# A nanobody against the helical face of a bis(5'-nucleosyl)-tetraphosphatase

The surface this nanobody covers is mostly helical. It belongs to the symmetrical bis(5'-nucleosyl)-tetraphosphatase from Bacillota, and it combines hydrophobic side chains with polar and charged ones, with loops at its edges.

Target sequence: MANYQEILAARLSEKRYLHSLGVAGTAARLASKNKVDPEQARLAGLLHDYARDLPPGELLTLAAGAGLITCELERRLPILLHGPVGALLIKQDLGIKDRAVLQAVARHTVGAVAMTALDKIIYLADVIEPERRFPGVEELRRLAAADLNAALLKAFETSILYLVGKGQPLHPVTIEARNYLLLSGQEETSA

Starting nanobody (VHH): DVQLVESGGGVVQPGGSLRLSCVASGYTVSDAVSGWYRQAPGKEREKVAHILTPSRILYADSAKGRFTISRDESKNTVYLQMNSLRPEDTAAYYCRAILFSTYEHYWGQGTLVTVSS

Folding the sequences together gives this model.
Amino acid sequence: MANYQEILAARLSEKRYLHSLGVAGTAARLASKNKVDPEQARLAGLLHDYARDLPPGELLTLAAGAGLITCELERRLPILLHGPVGALLIKQDLGIKDRAVLQAVARHTVGAVAMTALDKIIYLADVIEPERRFPGVEELRRLAAADLNAALLKAFETSILYLVGKGQPLHPVTIEARNYLLLSGQEETSA
Amino acid sequence: DVQLVESGGGVVQPGGSLRLSCVASGYTVSDAVSGWYRQAPGKEREKVAHILTPSRILYADSAKGRFTISRDESKNTVYLQMNSLRPEDTAAYYCRAILFSTYEHYWGQGTLVTVSS
Repeated sequence: MANYQEILAARLSEKRYLHSLGVAGTAARLASKNKVDPEQARLAGLLHDYARDLPPGELLTLAAGAGLITCELERRLPILLHGPVGALLIKQDLGIKDRAVLQAVARHTVGAVAMTALDKIIYLADVIEPERRFPGVEELRRLAAADLNAALLKAFETSILYLVGKGQPLHPVTIEARNYLLLSGQEETSA
Repeated sequence: DVQLVESGGGVVQPGGSLRLSCVASGYTVSDAVSGWYRQAPGKEREKVAHILTPSRILYADSAKGRFTISRDESKNTVYLQMNSLRPEDTAAYYCRAILFSTYEHYWGQGTLVTVSS
């Protein structure tokens, strides 16, 4: 296995490196509890922020060149592109060919409609890994241990409320992802 | 089982030195992030130093130039050499490990450092 710890330590700030290790471990634990391959989740979690510390202009150039920009908000806030650009670069630089891993990395920034179990695990692990410190994170960690979908729904809602409270824009896909999860849960419980 | 045991704390005068040790068992120290943290009374626990990889060693601003983190693989021990100690360095000091095999986090029980005139 490639020495991802050295590659990431050279590429990321201290904060992002430790965060990436935390997401890898959290994702593996969530995967084990949810019948997803823990090594696949560990890899996706470890690499999810590969492009996080790239300058905004570089994020834009790479995303534009690969056709990854989906809306004007991403042009104004290039940090929203670090998931899709990260997936591009881990494939290009590290030879990652596992489509599920690449997808989970790409979708971790804003979510997606109809997320796979791996997609959900990586998004949630990004929010609850041990370096995260915000009001309510311990409660979210306990919920995650019991119910992946309930925890993910709460994670989306926490993110949305936080951004609104800070006067920050919302990516439309995050809202669609939350609604999809909410409405799918209503169908499952009504059976 | 993973265990981290700190030692070397004590009472020292300002300007003095101490060497903290953290003996690890259940893993090899080179296969993990190694760190030292501290917590002063009434304050949040804060980073003092990390060995992220052999080539990436980082210090809190308050520790730069005075503290050195190192490790000895033959003794499976992580050290914090603390020089030019100040009263504001008074805290409980904790060893931390994040294993590369699992990315699980481990903490020692702490060792007390008191710097007083």

Numbering is sequential along each chain and follows no antibody scheme. All structures and changes in binding described here are computed predictions, and none has been observed experimentally.

In the starting complex, CDR2 lies against the target's first helix, at Gln5, Glu6 and Ala9, and against Glu14, Tyr17 and Leu18. The binder's framework residue Lys47 forms a salt bridge with that Glu14. CDR3 stretches from target Gln5 across Leu21 to Pro130, with salt bridges from binder Arg96 to target Glu131 and from binder Glu104 to target Arg29. Each mutant is built on the running best and compared with it.

## CDR3 over Gln5 and Leu21

With p.Phe100Met, the binder is predicted to grip the target far worse. Phe100, in CDR3, rests against target Gln5. Methionine keeps that contact and also reaches Leu21, so lost contacts do not explain the result. A flat, rigid ring may fit here, or support the loop, in a way that a flexible chain cannot.

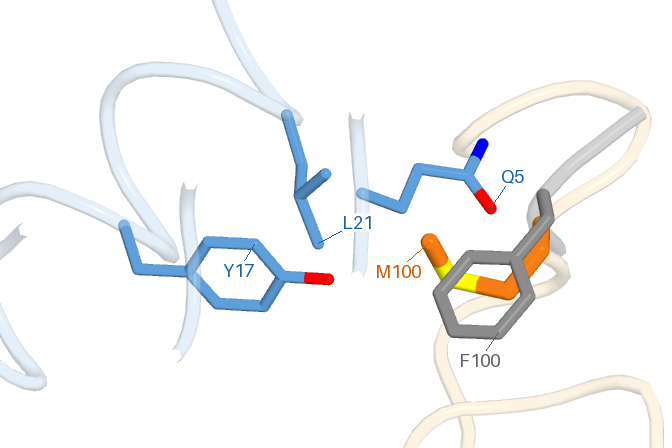
Close-up of p.Phe100Met near Gln5, Tyr17 and Leu21, with the old side chain in gray, the new one in orange and target residues in blue. Each close-up shows one of several predicted models, with close polar atoms joined by dashes; a bond that most other predictions lack is treated as absent in the text.

According to the prediction, the p.Tyr103Met mutant binds worse than the running best, which is still the starting design. Tyr103, also in CDR3, hydrogen-bonds to target Gln5 and lies against Leu21, Ala24, Arg42 and Leu46. Methionine touches all of these but loses the hydrogen bond. It seems large enough to cover the patch, though an incomplete substitute for a ring bearing a hydroxyl.

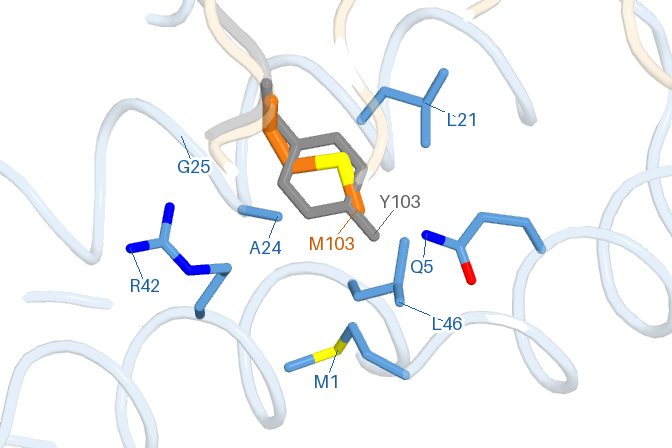
Position 103 in p.Tyr103Met, with target residues including Gln5, Leu21, Ala24, Arg42 and Leu46.

## The hydrophobic patch at Tyr17, Leu18 and Leu21

For p.Leu52Asn, the predicted call is far worse binding. Leu52, in CDR2, nestles against target Glu14, Tyr17 and Leu18. With asparagine, the complex cannot be modelled reliably, so there are no new contacts to read. Asparagine is close to leucine in size, but its amide is probably costly to bury against a largely nonpolar surface.

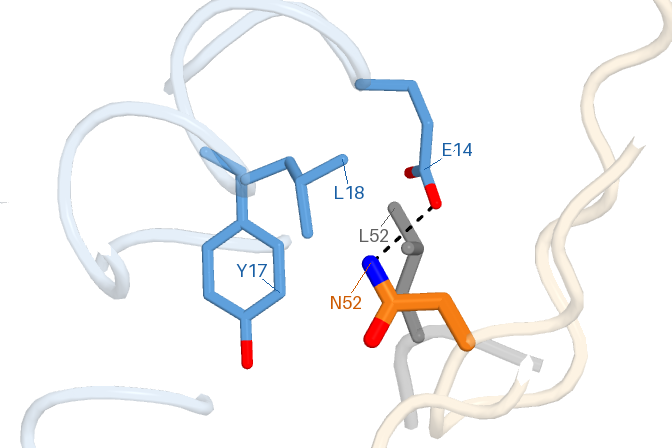
The p.Leu52Asn substitution beside target Glu14, Tyr17 and Leu18.

With p.Ile98Ser, the modelled grip is far weaker. Ile98 in CDR3 sits on target Leu21, whereas serine makes no lasting contact. The binder shifts: its Phe100 moves onto Leu21, its Arg96 loses the salt bridge to Glu131, and its Tyr103 loses the hydrogen bond to Gln5. I infer that the isoleucine helps seat the whole loop.

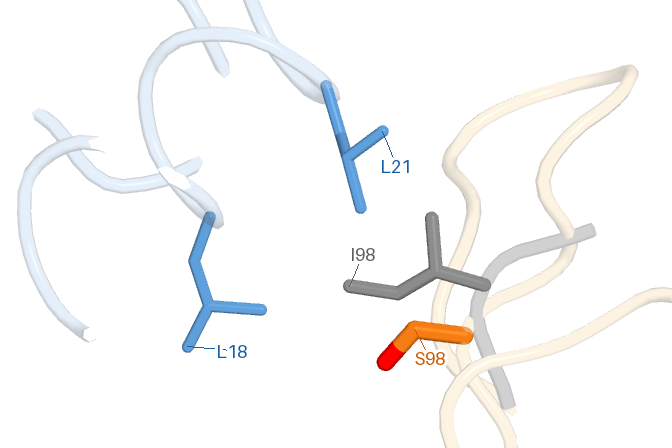
The p.Ile98Ser substitution with target Leu18 and Leu21.

## CDR2 against the first helix

The prediction has p.Thr53Arg binding far worse than the running best. Thr53, in CDR2, touches target Gln5 and Glu6, while the arginine mutant gives no trustworthy placement of the binder. A positive charge near Glu6 looks attractive on paper, but this long, polar side chain may be hard to accommodate so close to the helix.

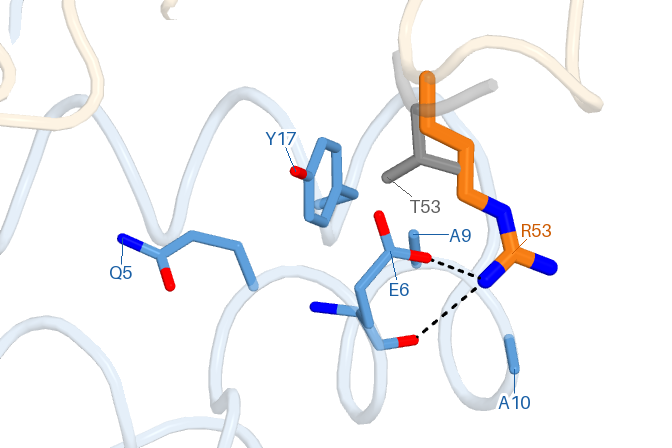
The p.Thr53Arg substitution with target Gln5, Glu6, Ala9, Ala10 and Tyr17.

For p.Thr53Ile, the computed call is better binding. Isoleucine keeps threonine's contacts with target Gln5 and Glu6 and extends to Ala9. It preserves the branch at the beta carbon while replacing the hydroxyl with hydrocarbon, which probably suits the alanine methyl and the aliphatic stems of its neighbours. This mutant becomes the running best.

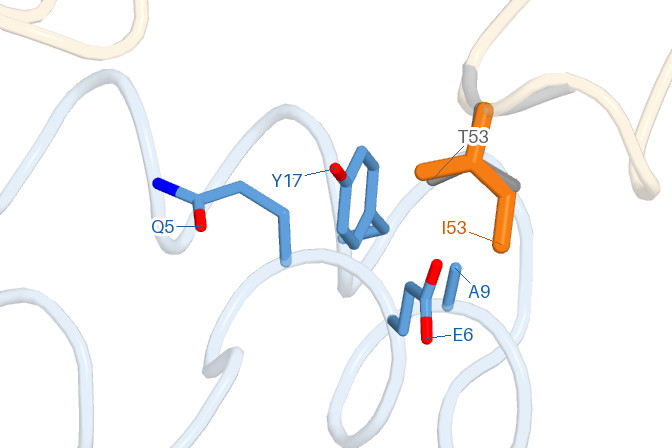
The p.Thr53Ile substitution with target Gln5, Glu6, Ala9 and Tyr17.

With p.Ile53Gln, the binder is expected to hold the target far less well. Glutamine retains Ala9 but gives up Gln5 and Glu6, and next door, binder Leu52 loses target Leu18. Taken with the arginine result, this suggests a site that prefers a compact, branched side chain to a long polar one. Ile53 stays.

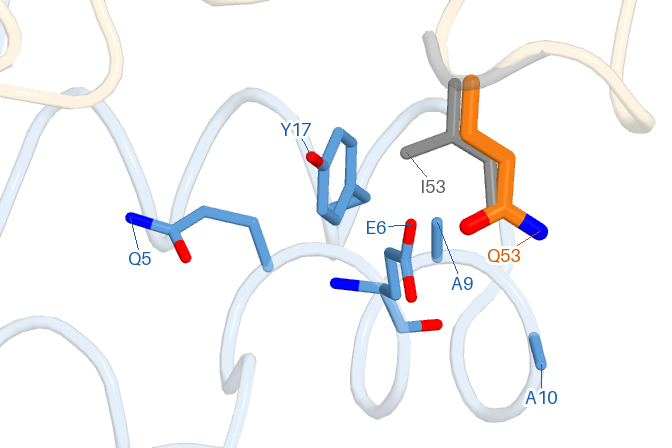
The p.Ile53Gln substitution with target Gln5, Glu6, Ala9, Ala10 and Tyr17.

## CDR3 at the Pro130 loop

According to the prediction, p.His105Phe binds better than the running best. His105, late in CDR3, touches only target Pro130. Phenylalanine keeps the proline and adds Gly22 and Glu131. Aromatic rings stack well against proline, and glycine leaves the helix surface open, so the larger, less polar ring plausibly fills the space between helix and loop. Phe105 is carried forward with Ile53.

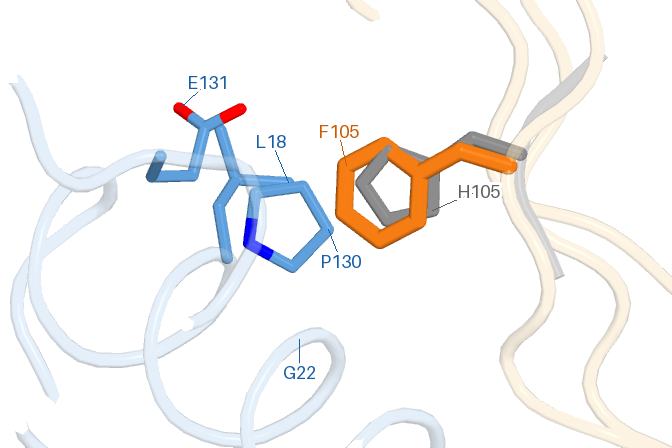
The p.His105Phe substitution with target Leu18, Gly22, Pro130 and Glu131.

## Around Tyr17 and the first helix

For p.Leu52Ala, the predicted call is much poorer binding. Of the CDR2 leucine's partners on the target, alanine keeps Tyr17 but no longer reaches Glu14 or Leu18. Binder Lys47 also loses its close packing with Glu14. Since asparagine fares badly too, the position appears to need both bulk and hydrophobicity.

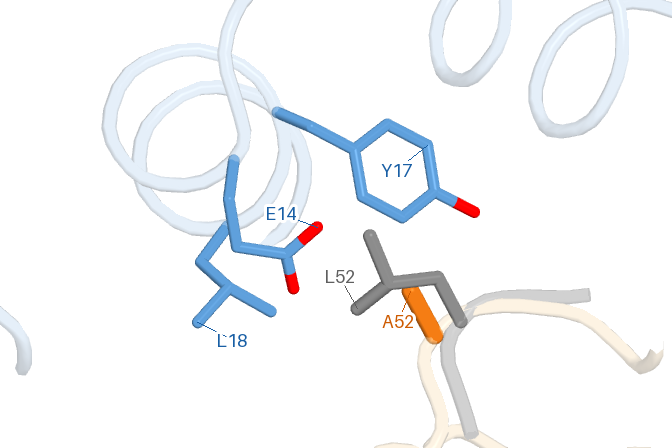
The p.Leu52Ala substitution beside target Glu14, Tyr17 and Leu18.

With p.Phe100Lys, the computed grip is far worse. The ring's contact with target Gln5 gives way to a backbone hydrogen bond with that residue. The change spreads from CDR3 to CDR2, where Ile53 comes off target Glu6 and Ala9 while Pro54 settles against Glu6. As with methionine, a flexible chain seems a poor replacement for the ring.

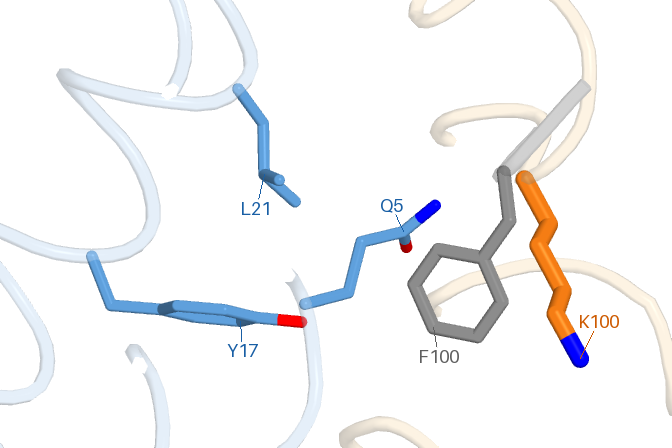
The p.Phe100Lys substitution with target Gln5, Tyr17 and Leu21.

The p.Val33Ile mutant is predicted to bind far worse than the running best. Val33, in CDR1, only grazes target Tyr17, Leu18 and Leu21. Isoleucine makes firm contact with Tyr17 and Leu18, but binder Ile53 loses target Ala9. The extra carbon may act as a wedge, gaining contact locally while disturbing the fit of CDR2.

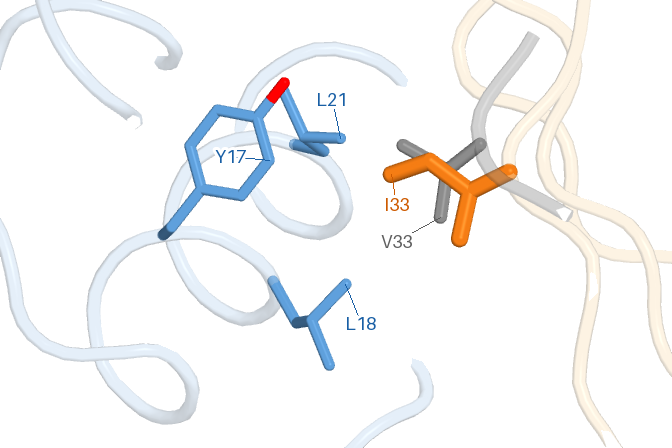
The p.Val33Ile substitution facing target Tyr17, Leu18 and Leu21.

For p.Arg56Lys, the modelled call is better binding. Arg56, in CDR2, hydrogen-bonds to the backbone of target Ala9 and Leu12, where the first helix runs into a loop. Lysine keeps the bond to Ala9, drops the one to Leu12 and lies snugly against Ala9. Its slimmer tip may allow a closer fit with the same positive charge, though the contacts alone do not show why the trade pays. Lys56 joins Ile53 and Phe105 in the running best.

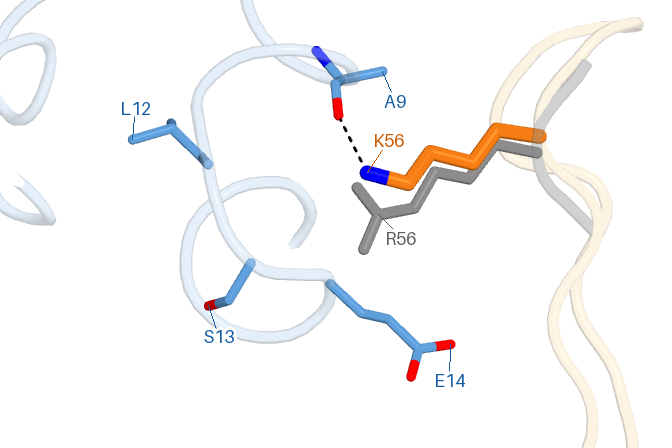
The p.Arg56Lys substitution with target Ala9, Leu12, Ser13 and Glu14.

## The CDR3 aromatics at positions 100 and 103

With p.Tyr103Ala, the binder is predicted to grip far more weakly. Alanine touches only target Ala24, giving up Leu21, Arg42, Leu46 and the hydrogen bond to Gln5. A new backbone hydrogen bond from binder Thr102 to target Arg42 does not compensate. The penalty is heavier than with methionine, which suggests that covering this patch matters in its own right.

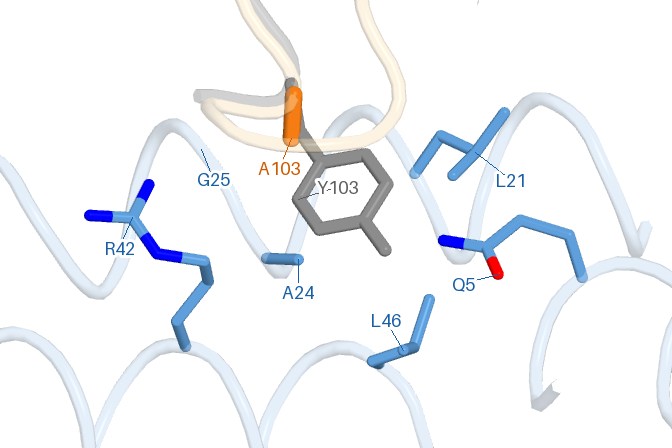
The p.Tyr103Ala substitution with target Gln5, Leu21, Ala24, Gly25, Arg42 and Leu46.

According to the prediction, p.Phe100Met, now made on the current running best, again binds far worse. Methionine keeps target Gln5 and adds Leu21, and binder Tyr103 draws against Gln5. In CDR2, however, Leu52 loses target Glu14, and Ile53 loses Gln5 and Glu6. As with lysine, removing the ring disturbs the neighbouring loop, so Phe100 may help the two loops sit on the target together.

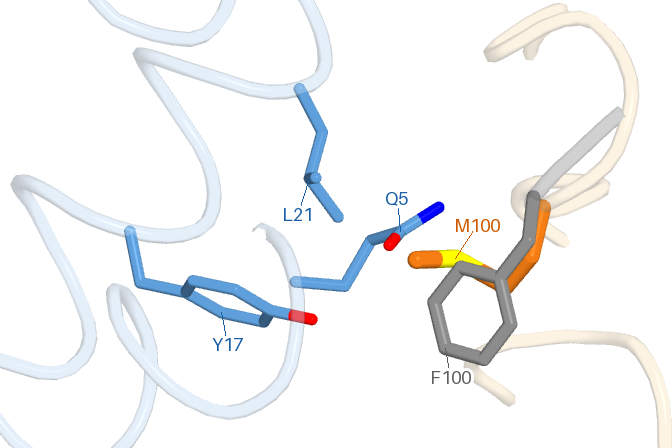
The p.Phe100Met substitution in the later background, with target Gln5, Tyr17 and Leu21.

For p.Phe100Tyr, the predicted call is worse binding. Tyrosine preserves the contact with target Gln5 and adds a hydrogen bond to Tyr17, so the contacts show no obvious loss. The hydroxyl may cost more to bury than its bond returns. The penalty is milder than with methionine or lysine, consistent with the ring being the important feature.

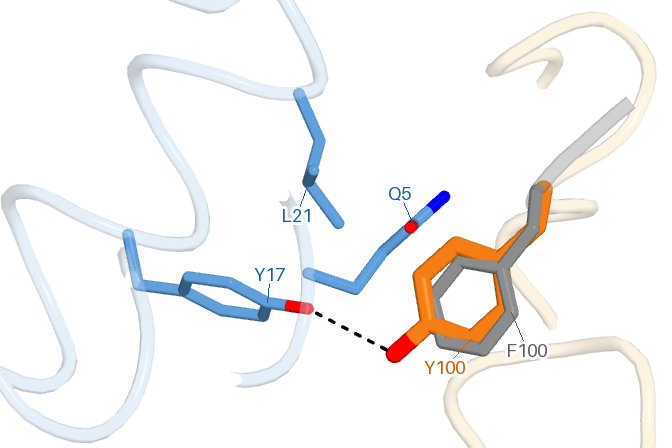
The p.Phe100Tyr substitution with target Gln5, Tyr17 and Leu21.

With p.Tyr103Val, the expected grip is far worse, and the binder finds no reliable position on the target. Valine is hydrophobic but short, and presumably cannot span Leu21, Ala24, Arg42 and Leu46 or reach Gln5 as tyrosine does. With alanine and methionine, it suggests that reach matters here and that hydrophobicity alone is not enough.

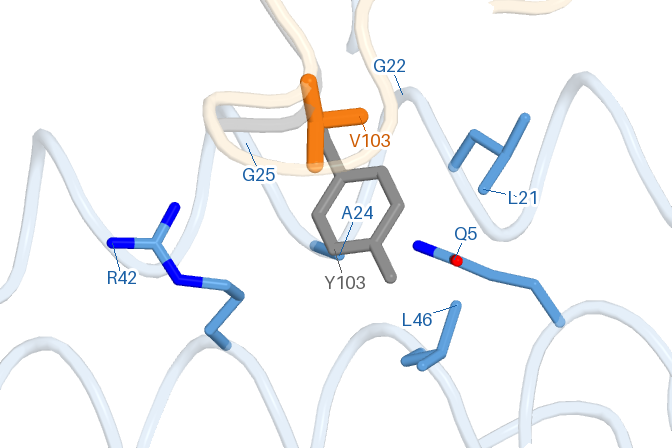
The p.Tyr103Val substitution with target residues including Gln5, Leu21, Ala24, Arg42 and Leu46.

## What this target wants from a binder

The best design overall is p.Thr53Ile+p.Arg56Lys+p.His105Phe. It is predicted to bind far better than the starting nanobody, and its interface is modelled with confidence.

Final sequence: DVQLVESGGGVVQPGGSLRLSCVASGYTVSDAVSGWYRQAPGKEREKVAHILIPSKILYADSAKGRFTISRDESKNTVYLQMNSLRPEDTAAYYCRAILFSTYEFYWGQGTLVTVSS

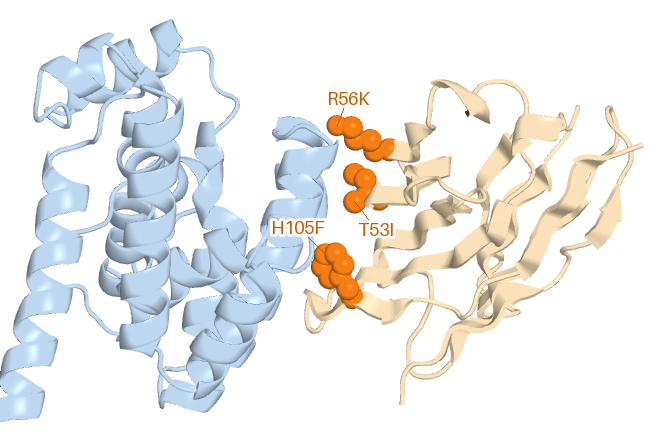
The whole final complex, with the target in pale blue, the binder in pale orange and the side chains that differ from the start as orange spheres.

The predictions favor a closely fitted hydrophobic centre, with binder Leu52 on target Tyr17 and Leu18, and binder Ile98 on target Leu21. In CDR3 they favor aromatic rings: phenylalanine at 100 against Gln5, tyrosine at 103 to span the patch from Leu21 to Leu46 while bonding to Gln5, and phenylalanine at 105 between Gly22 and Pro130. Along the target's first helix, they favor a branched, nonpolar isoleucine at binder position 53 and lysine over arginine at 56.

The polar contacts around this centre persist in the final model. Binder Lys47 and His50, together with the nonpolar Leu58, surround target Glu14, while binder Arg96 and Glu104 pair with target Glu131 and Arg29. None of these binder positions is varied, so their individual worth is unknown.

The predictions disfavor small or polar replacements at 52 and 98, long polar chains at 53, flexible chains or an added hydroxyl at 100, short side chains at 103, and extra bulk at 33. On this surface, an added contact is not enough to improve predicted binding, particularly when it comes at the expense of CDR2's fit against the target.